A binder for this site has to cover greasy side chains while accommodating the charged and polar groups that lie among them. The target is a phage tail assembly protein from Comamonadaceae, possibly a single domain of it, and the site is a mostly helical surface with some strand and loop residues.

Target sequence: MYQLKTPFKARRDGADIEFTELAFPDVITVKMMRKVPMAQTLLAAHVLAEQCAGLNQIEASKLTTPDALDYANELQALGLLTPCDEPGFKVPEIKPVKALIARISADPHAQRVDFAAQVLQLSGMSREEIDEMDYRAFEPAIAAITAIFIGPNK

Starting design, a 94-residue minibinder: SEFVDPLRRMARAAERGDEAAYERAQDELIRIIDGGGLRELSRELREALIEVLADHPEAAPFLLYLMRKLAAQGRILAEHFDEAEILAEARRRR

Nothing here is measured; every structure and outcome is a computed prediction. Each step makes one or more swaps in the running best, initially the starting design, and is compared with it.

The Q26E change is predicted to hurt binding. Gln26, in the binder's second helix, hydrogen-bonds to target Gln57, and glutamate keeps that bond while adding a negative charge. Elsewhere, binder Tyr65 loses touch with target Val47. The contacts give no clear cause for the drop, and Gln26 stays.

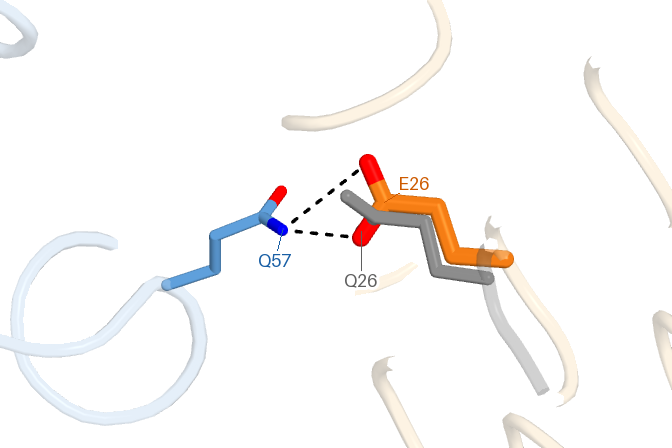
Q26E beside target Gln57, with the old side chain in gray, the new one in orange and the target in blue. The close-ups each come from a single predicted structure, whose polar contacts are dashed; only those that persist from model to model count as bonds in the text.

The way I see it, A14W is a loss for predicted binding. Both side chains at this first-helix position rest against target Ile58. With tryptophan, binder Tyr22 and the backbone at binder Phe62 gain hydrogen bonds with target Gln57, but binder Gln26 loses its own, and binder Glu19 leaves target Asn56. The bulky indole probably displaces its neighbors, and Ala14 is kept.

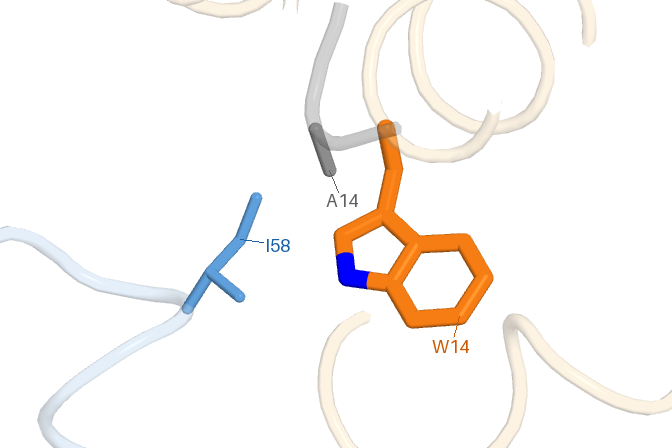
A14W beside target Ile58.

The binder bearing Y65W falls far short of the running best in the prediction. Tyr65, in the fourth helix, nestles among target Leu43, His46, Val47, Ala60 and Ser61 and hydrogen-bonds to target Glu50. The variant cannot be placed reliably, so its contacts are unknown. A larger ring without the hydroxyl may simply not fit, and the swap is dropped.

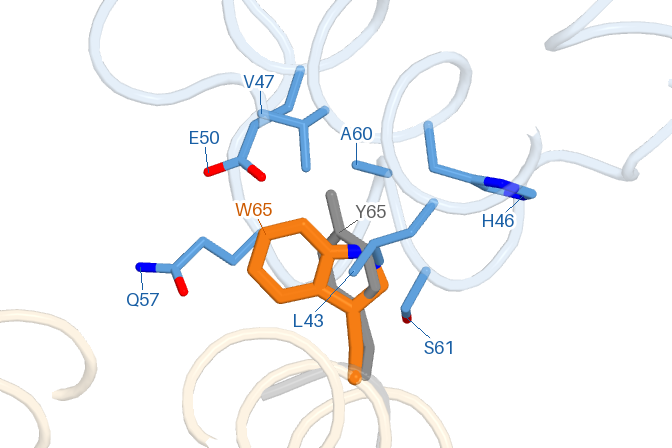
Y65W laid onto the earlier design's pose, among target residues including Leu43, His46, Glu50 and Ser61.

Consider P61I, which is expected to worsen binding greatly. Binder Pro61, also in the fourth helix, only grazes target Ser61, yet its replacement leaves no dependable model of the complex. So faint a contact does not explain the loss, though proline may matter for local backbone shape. Pro61 stays.

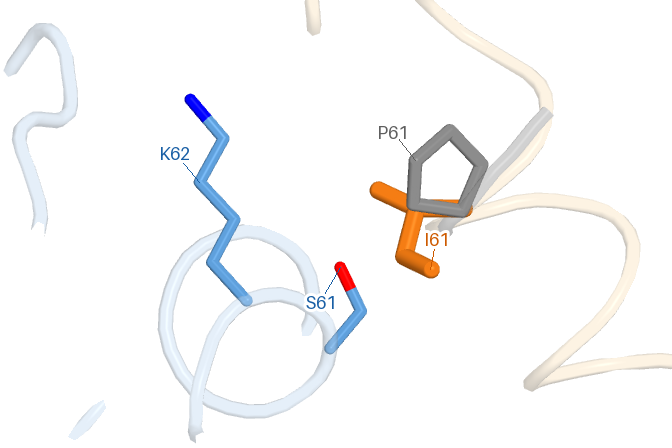
P61I laid onto the earlier design's pose, near target Ser61 and Lys62.

The G17D change helps modelled binding. Gly17, in a binder loop, hardly reaches target Arg11 and Asp13. Aspartate lies against target Ala10 and Arg11 and forms a salt bridge with target Lys62, so a carboxylate seems to suit this basic patch. Binder Phe62 also gains contact with target Ser61 and Lys62, while binder Ala14 parts from target Ile58. The swap is carried forward.

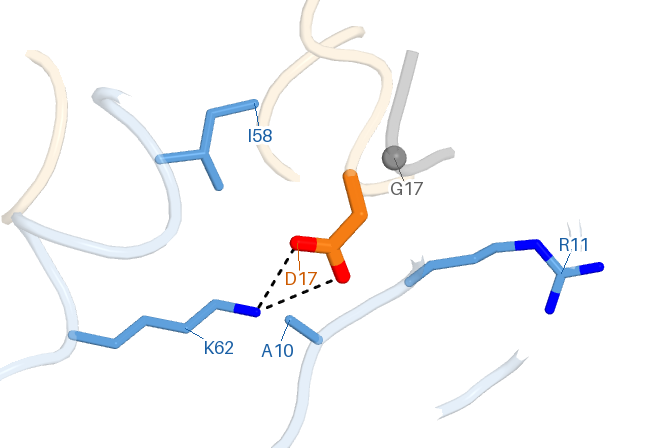
G17D with the old binder laid onto the new pose, near target Ala10, Arg11, Ile58 and Lys62.

As I read the prediction, Y22E is a gain for binding. Tyr22, in the binder's second helix, leans on target Gln57 and Ile58, whereas glutamate touches only Ile58. Binder Ala14 regains Ile58, and binder Phe62 trades target Lys62 for Gln57. The new charge has no evident partner, so the benefit may come from these shifts nearby. Glu22 joins the running best.

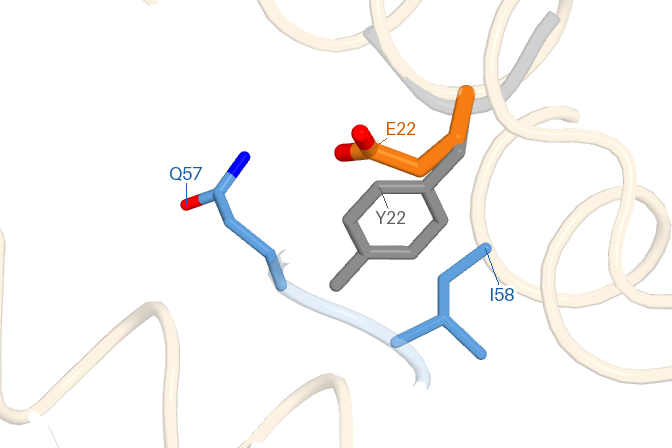
Y22E beside target Gln57 and Ile58.

The binder bearing E19Y, E22Y and F62A is predicted to outperform the running best. In the second helix, Glu19 touches only target Asn56, while Tyr19 spreads across Asn56, Gln57 and Ile58 and hydrogen-bonds to Gln57. Position 22, tyrosine again, stays on Ile58. In the fourth helix, Ala62 gives up the phenyl ring's contacts with target Gln57, Ile58 and Ser61 for a backbone hydrogen bond with Ser61.

Binder Pro61 now meets target Ser61, binder Tyr65 reaches target Gln57, and binder Gln73 gains a backbone hydrogen bond with target His109. Less bulk at 62 may let the helix settle closer, but no swap can be credited alone. All three are carried forward.

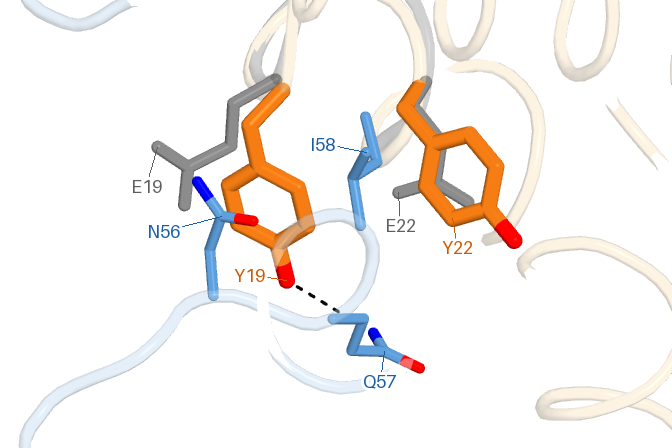
E19Y and E22Y beside target Asn56, Gln57 and Ile58.

Consider Y19H, Y22Q and G74S, which together worsen computed binding. Binder His19 keeps target Asn56 but lets go of Gln57 and Ile58, while binder Gln22 still touches Ile58. In a binder loop, Ser74 loses glycine's glancing contact with target His109. The backbone bond from binder Ala62 to target Ser61 also goes. Reduced coverage by the smaller ring at 19 is one plausible cause, and the set is dropped.

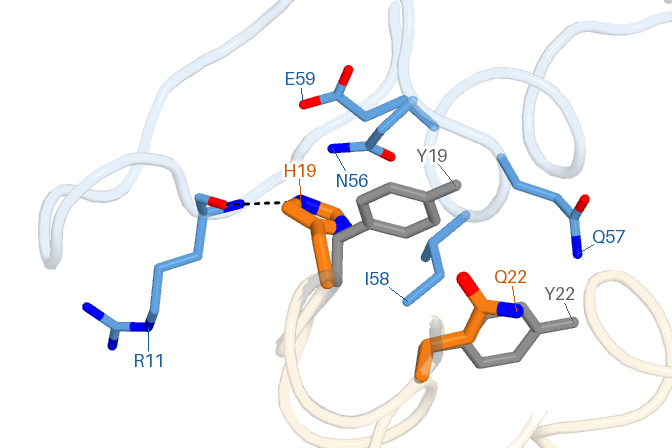
Y19H and Y22Q near target Arg11, Asn56, Gln57, Ile58 and Glu59.

The combined A13V, Y19T and G74S change is expected to hurt binding badly. Binder Thr19 hydrogen-bonds to target Asn56 but falls short of Gln57 and Ile58. Binder positions 13, in the first helix, and 74 lose their faint contacts with target Ile58 and His109, respectively, and the backbone bonds at binder Ala62 and Gln73 disappear. This again hints that Tyr19 matters, although both sets also share G74S. None of the swaps is kept.

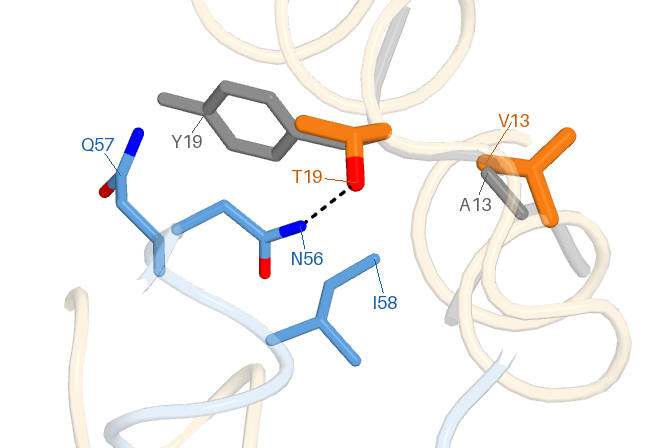
Y19T and A13V near target Asn56, Gln57 and Ile58.

To my eye, A13L, R16A and Y22Q add up to a large loss for predicted binding. Binder Leu13, like alanine, only skims target Ile58, binder Ala16 loses arginine's light touch on target Arg11, and binder position 22 moves from Ile58 to target Asn56. Binder Asp17 loses its salt bridge with target Lys62 and ends up near target Asp13. Exchanging attraction for repulsion could explain much of the damage, whichever swap causes it. The running best stands.

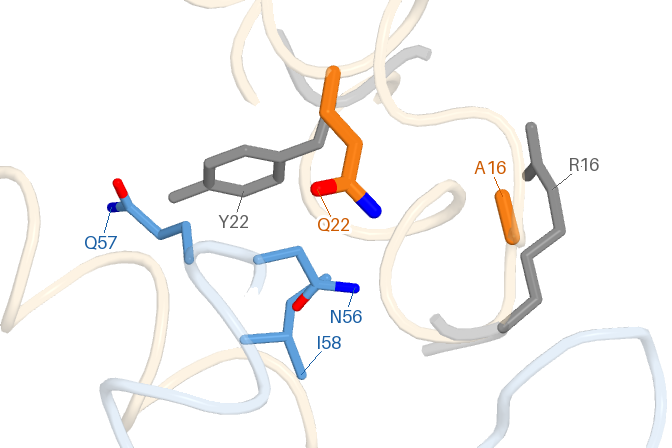
Y22Q and R16A with the old binder laid onto the new pose, near target Asn56, Gln57 and Ile58.

The binder bearing D18F is computed to underperform the running best by a wide margin. Asp18, a loop residue, scarcely meets target Ile58, and the variant has no trustworthy placement. The contacts leave this unexplained, though a large hydrophobic ring might disturb the loop that presents Asp17. Asp18 is retained.

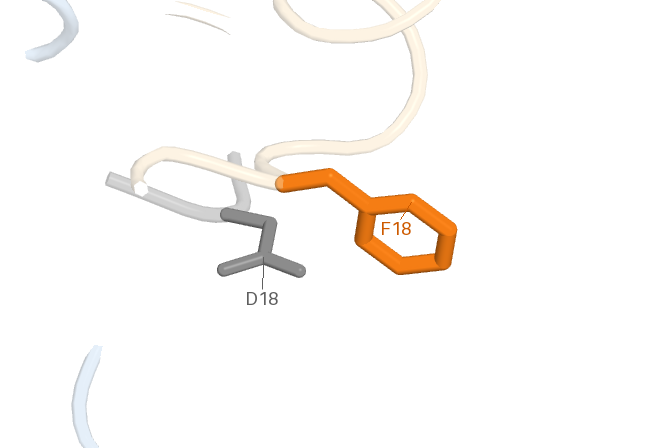
D18F, with no target residue close enough to be drawn.

Consider Y65D, which is predicted to weaken binding. Binder Tyr65 now sits against target Leu43, His46, Gln57, Ala60 and Ser61, still hydrogen-bonded to Glu50. Aspartate gives all of this up and puts a negative charge near Glu50. Lost packing and repulsion probably both contribute, and the swap is dropped.

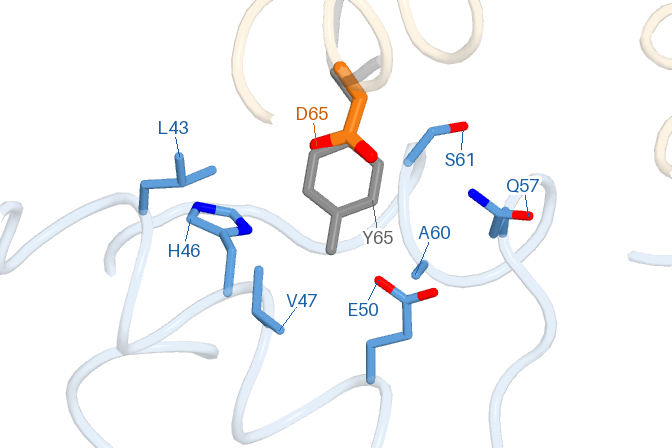
Y65D among target residues including Leu43, His46, Glu50 and Ser61.

The Y22F change is about neutral for modelled binding. Either ring rests on target Ile58, which suggests that the hydroxyl at binder position 22 adds little. Binder Ala14 leaves Ile58 and binder Tyr19 loses its hydrogen bond to target Gln57, while binder Lys69 gains packing against Gln57. The running best keeps Tyr22.

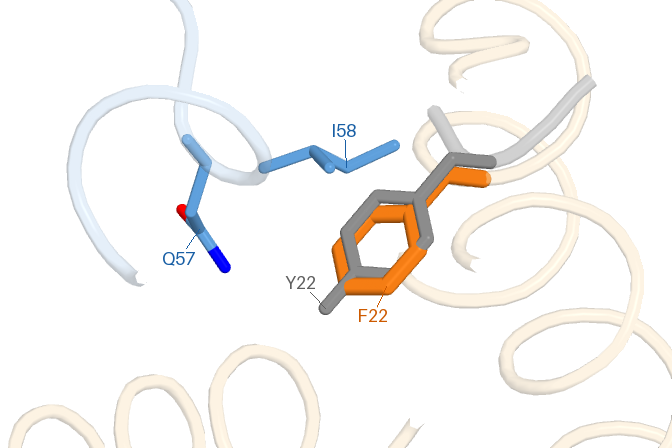
Y22F beside target Gln57 and Ile58.

The way I see it, Y65L is a loss for expected binding. Leucine keeps target Ala60 and Ser61 but misses Leu43, His46 and Gln57, and it cannot hydrogen-bond to Glu50. Binder Ala62 also loses its backbone bond. Hydrophobic character alone seems insufficient here, and Tyr65 stays.

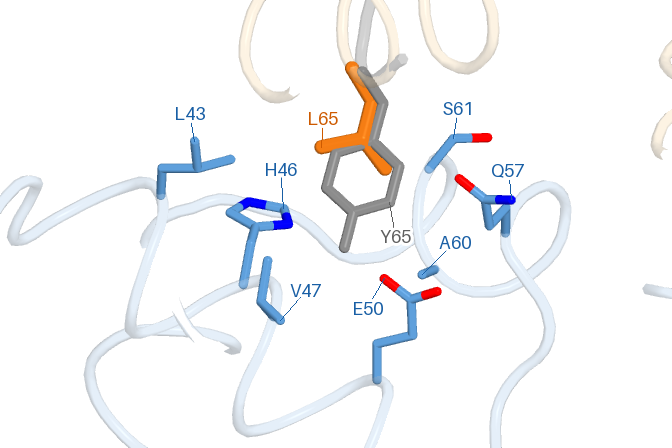
Y65L among target residues including Leu43, Glu50, Ala60 and Ser61.

The binder bearing R68F is predicted to perform much like the running best. Arginine and phenylalanine at this fourth-helix position both lie against target Leu43, so a nonpolar surface, chain or ring, may be all that is needed. Binder Tyr65 gains a hydrogen bond to the backbone of target His46 without evident benefit. Arg68 is kept.

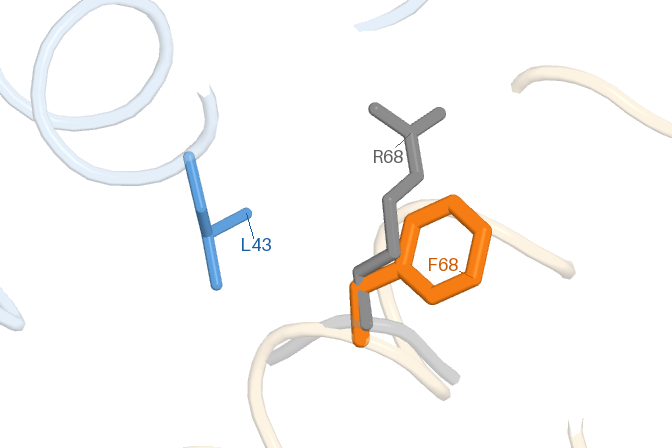
R68F beside target Leu43.

Consider Y65R, which sharply worsens computed binding. Arginine forms a salt bridge with target Glu50 and keeps Ala60 and Ser61, but tyrosine's contacts with Leu43, His46 and Gln57 vanish, as does the backbone bond at binder Ala62. The charge pair apparently cannot repay the lost ring and the likely cost of partly burying a charge. The swap is dropped.

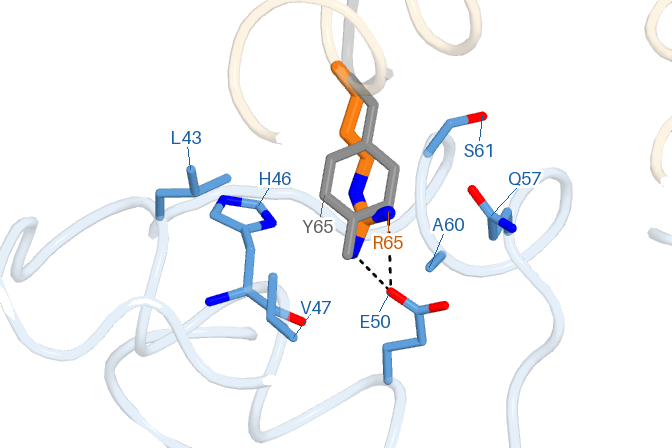
Y65R among target residues including His46, Glu50, Ala60 and Ser61.

The K69Y change is roughly neutral for predicted binding. Lys69, in the binder's fourth helix, runs along target Leu43 and Val47, pairs with Glu50 and hydrogen-bonds to Gln57. Tyrosine keeps only Val47 and adds a hydrogen bond to the backbone of target Lys35. Either the new contact compensates or the old ones contribute little. Lys69 remains.

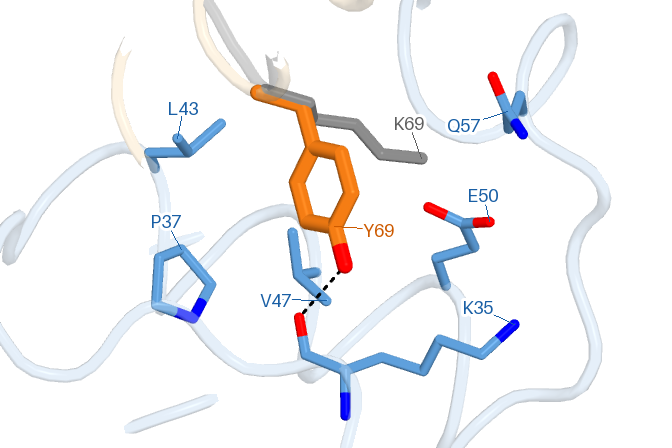
K69Y near target Lys35, Pro37, Leu43, Val47, Glu50 and Gln57.

The best design of the series differs from the start by G17D, E19Y and F62A. It is predicted to bind far better than the starting design, and its interface is modelled with confidence.

Final sequence: SEFVDPLRRMARAAERDDYAAYERAQDELIRIIDGGGLRELSRELREALIEVLADHPEAAPALLYLMRKLAAQGRILAEHFDEAEILAEARRRR

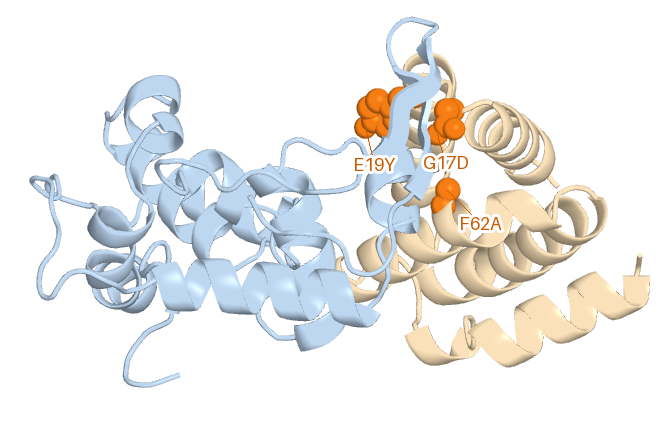
The whole final complex, with the target in pale blue, the binder in pale orange and the side chains that differ from the start as orange spheres.

The predictions favor a binder with tyrosine at 65, its ring among target Leu43, His46, Ala60 and Ser61 and its hydroxyl at Glu50. They also favor aspartate at binder position 17, facing target Arg11 and Lys62. Tyrosine at 19, covering target Asn56 through Ile58, and alanine at 62 belong to the best combination, though neither is tested alone. Other binder positions are more permissive: 22 takes tyrosine or phenylalanine against target Ile58, with glutamate preferred over tyrosine in an earlier background, while 68 takes arginine or phenylalanine and 69 takes lysine or tyrosine.

In the binder, the predictions argue against tryptophan, arginine, leucine or aspartate at 65, tryptophan at 14 and glutamate at 26, and against combinations that shrink Tyr19 or pull Asp17 off its salt bridge. They also favor keeping binder Pro61 and Asp18, whose replacements fare very poorly even though both start from only marginal contact with the target.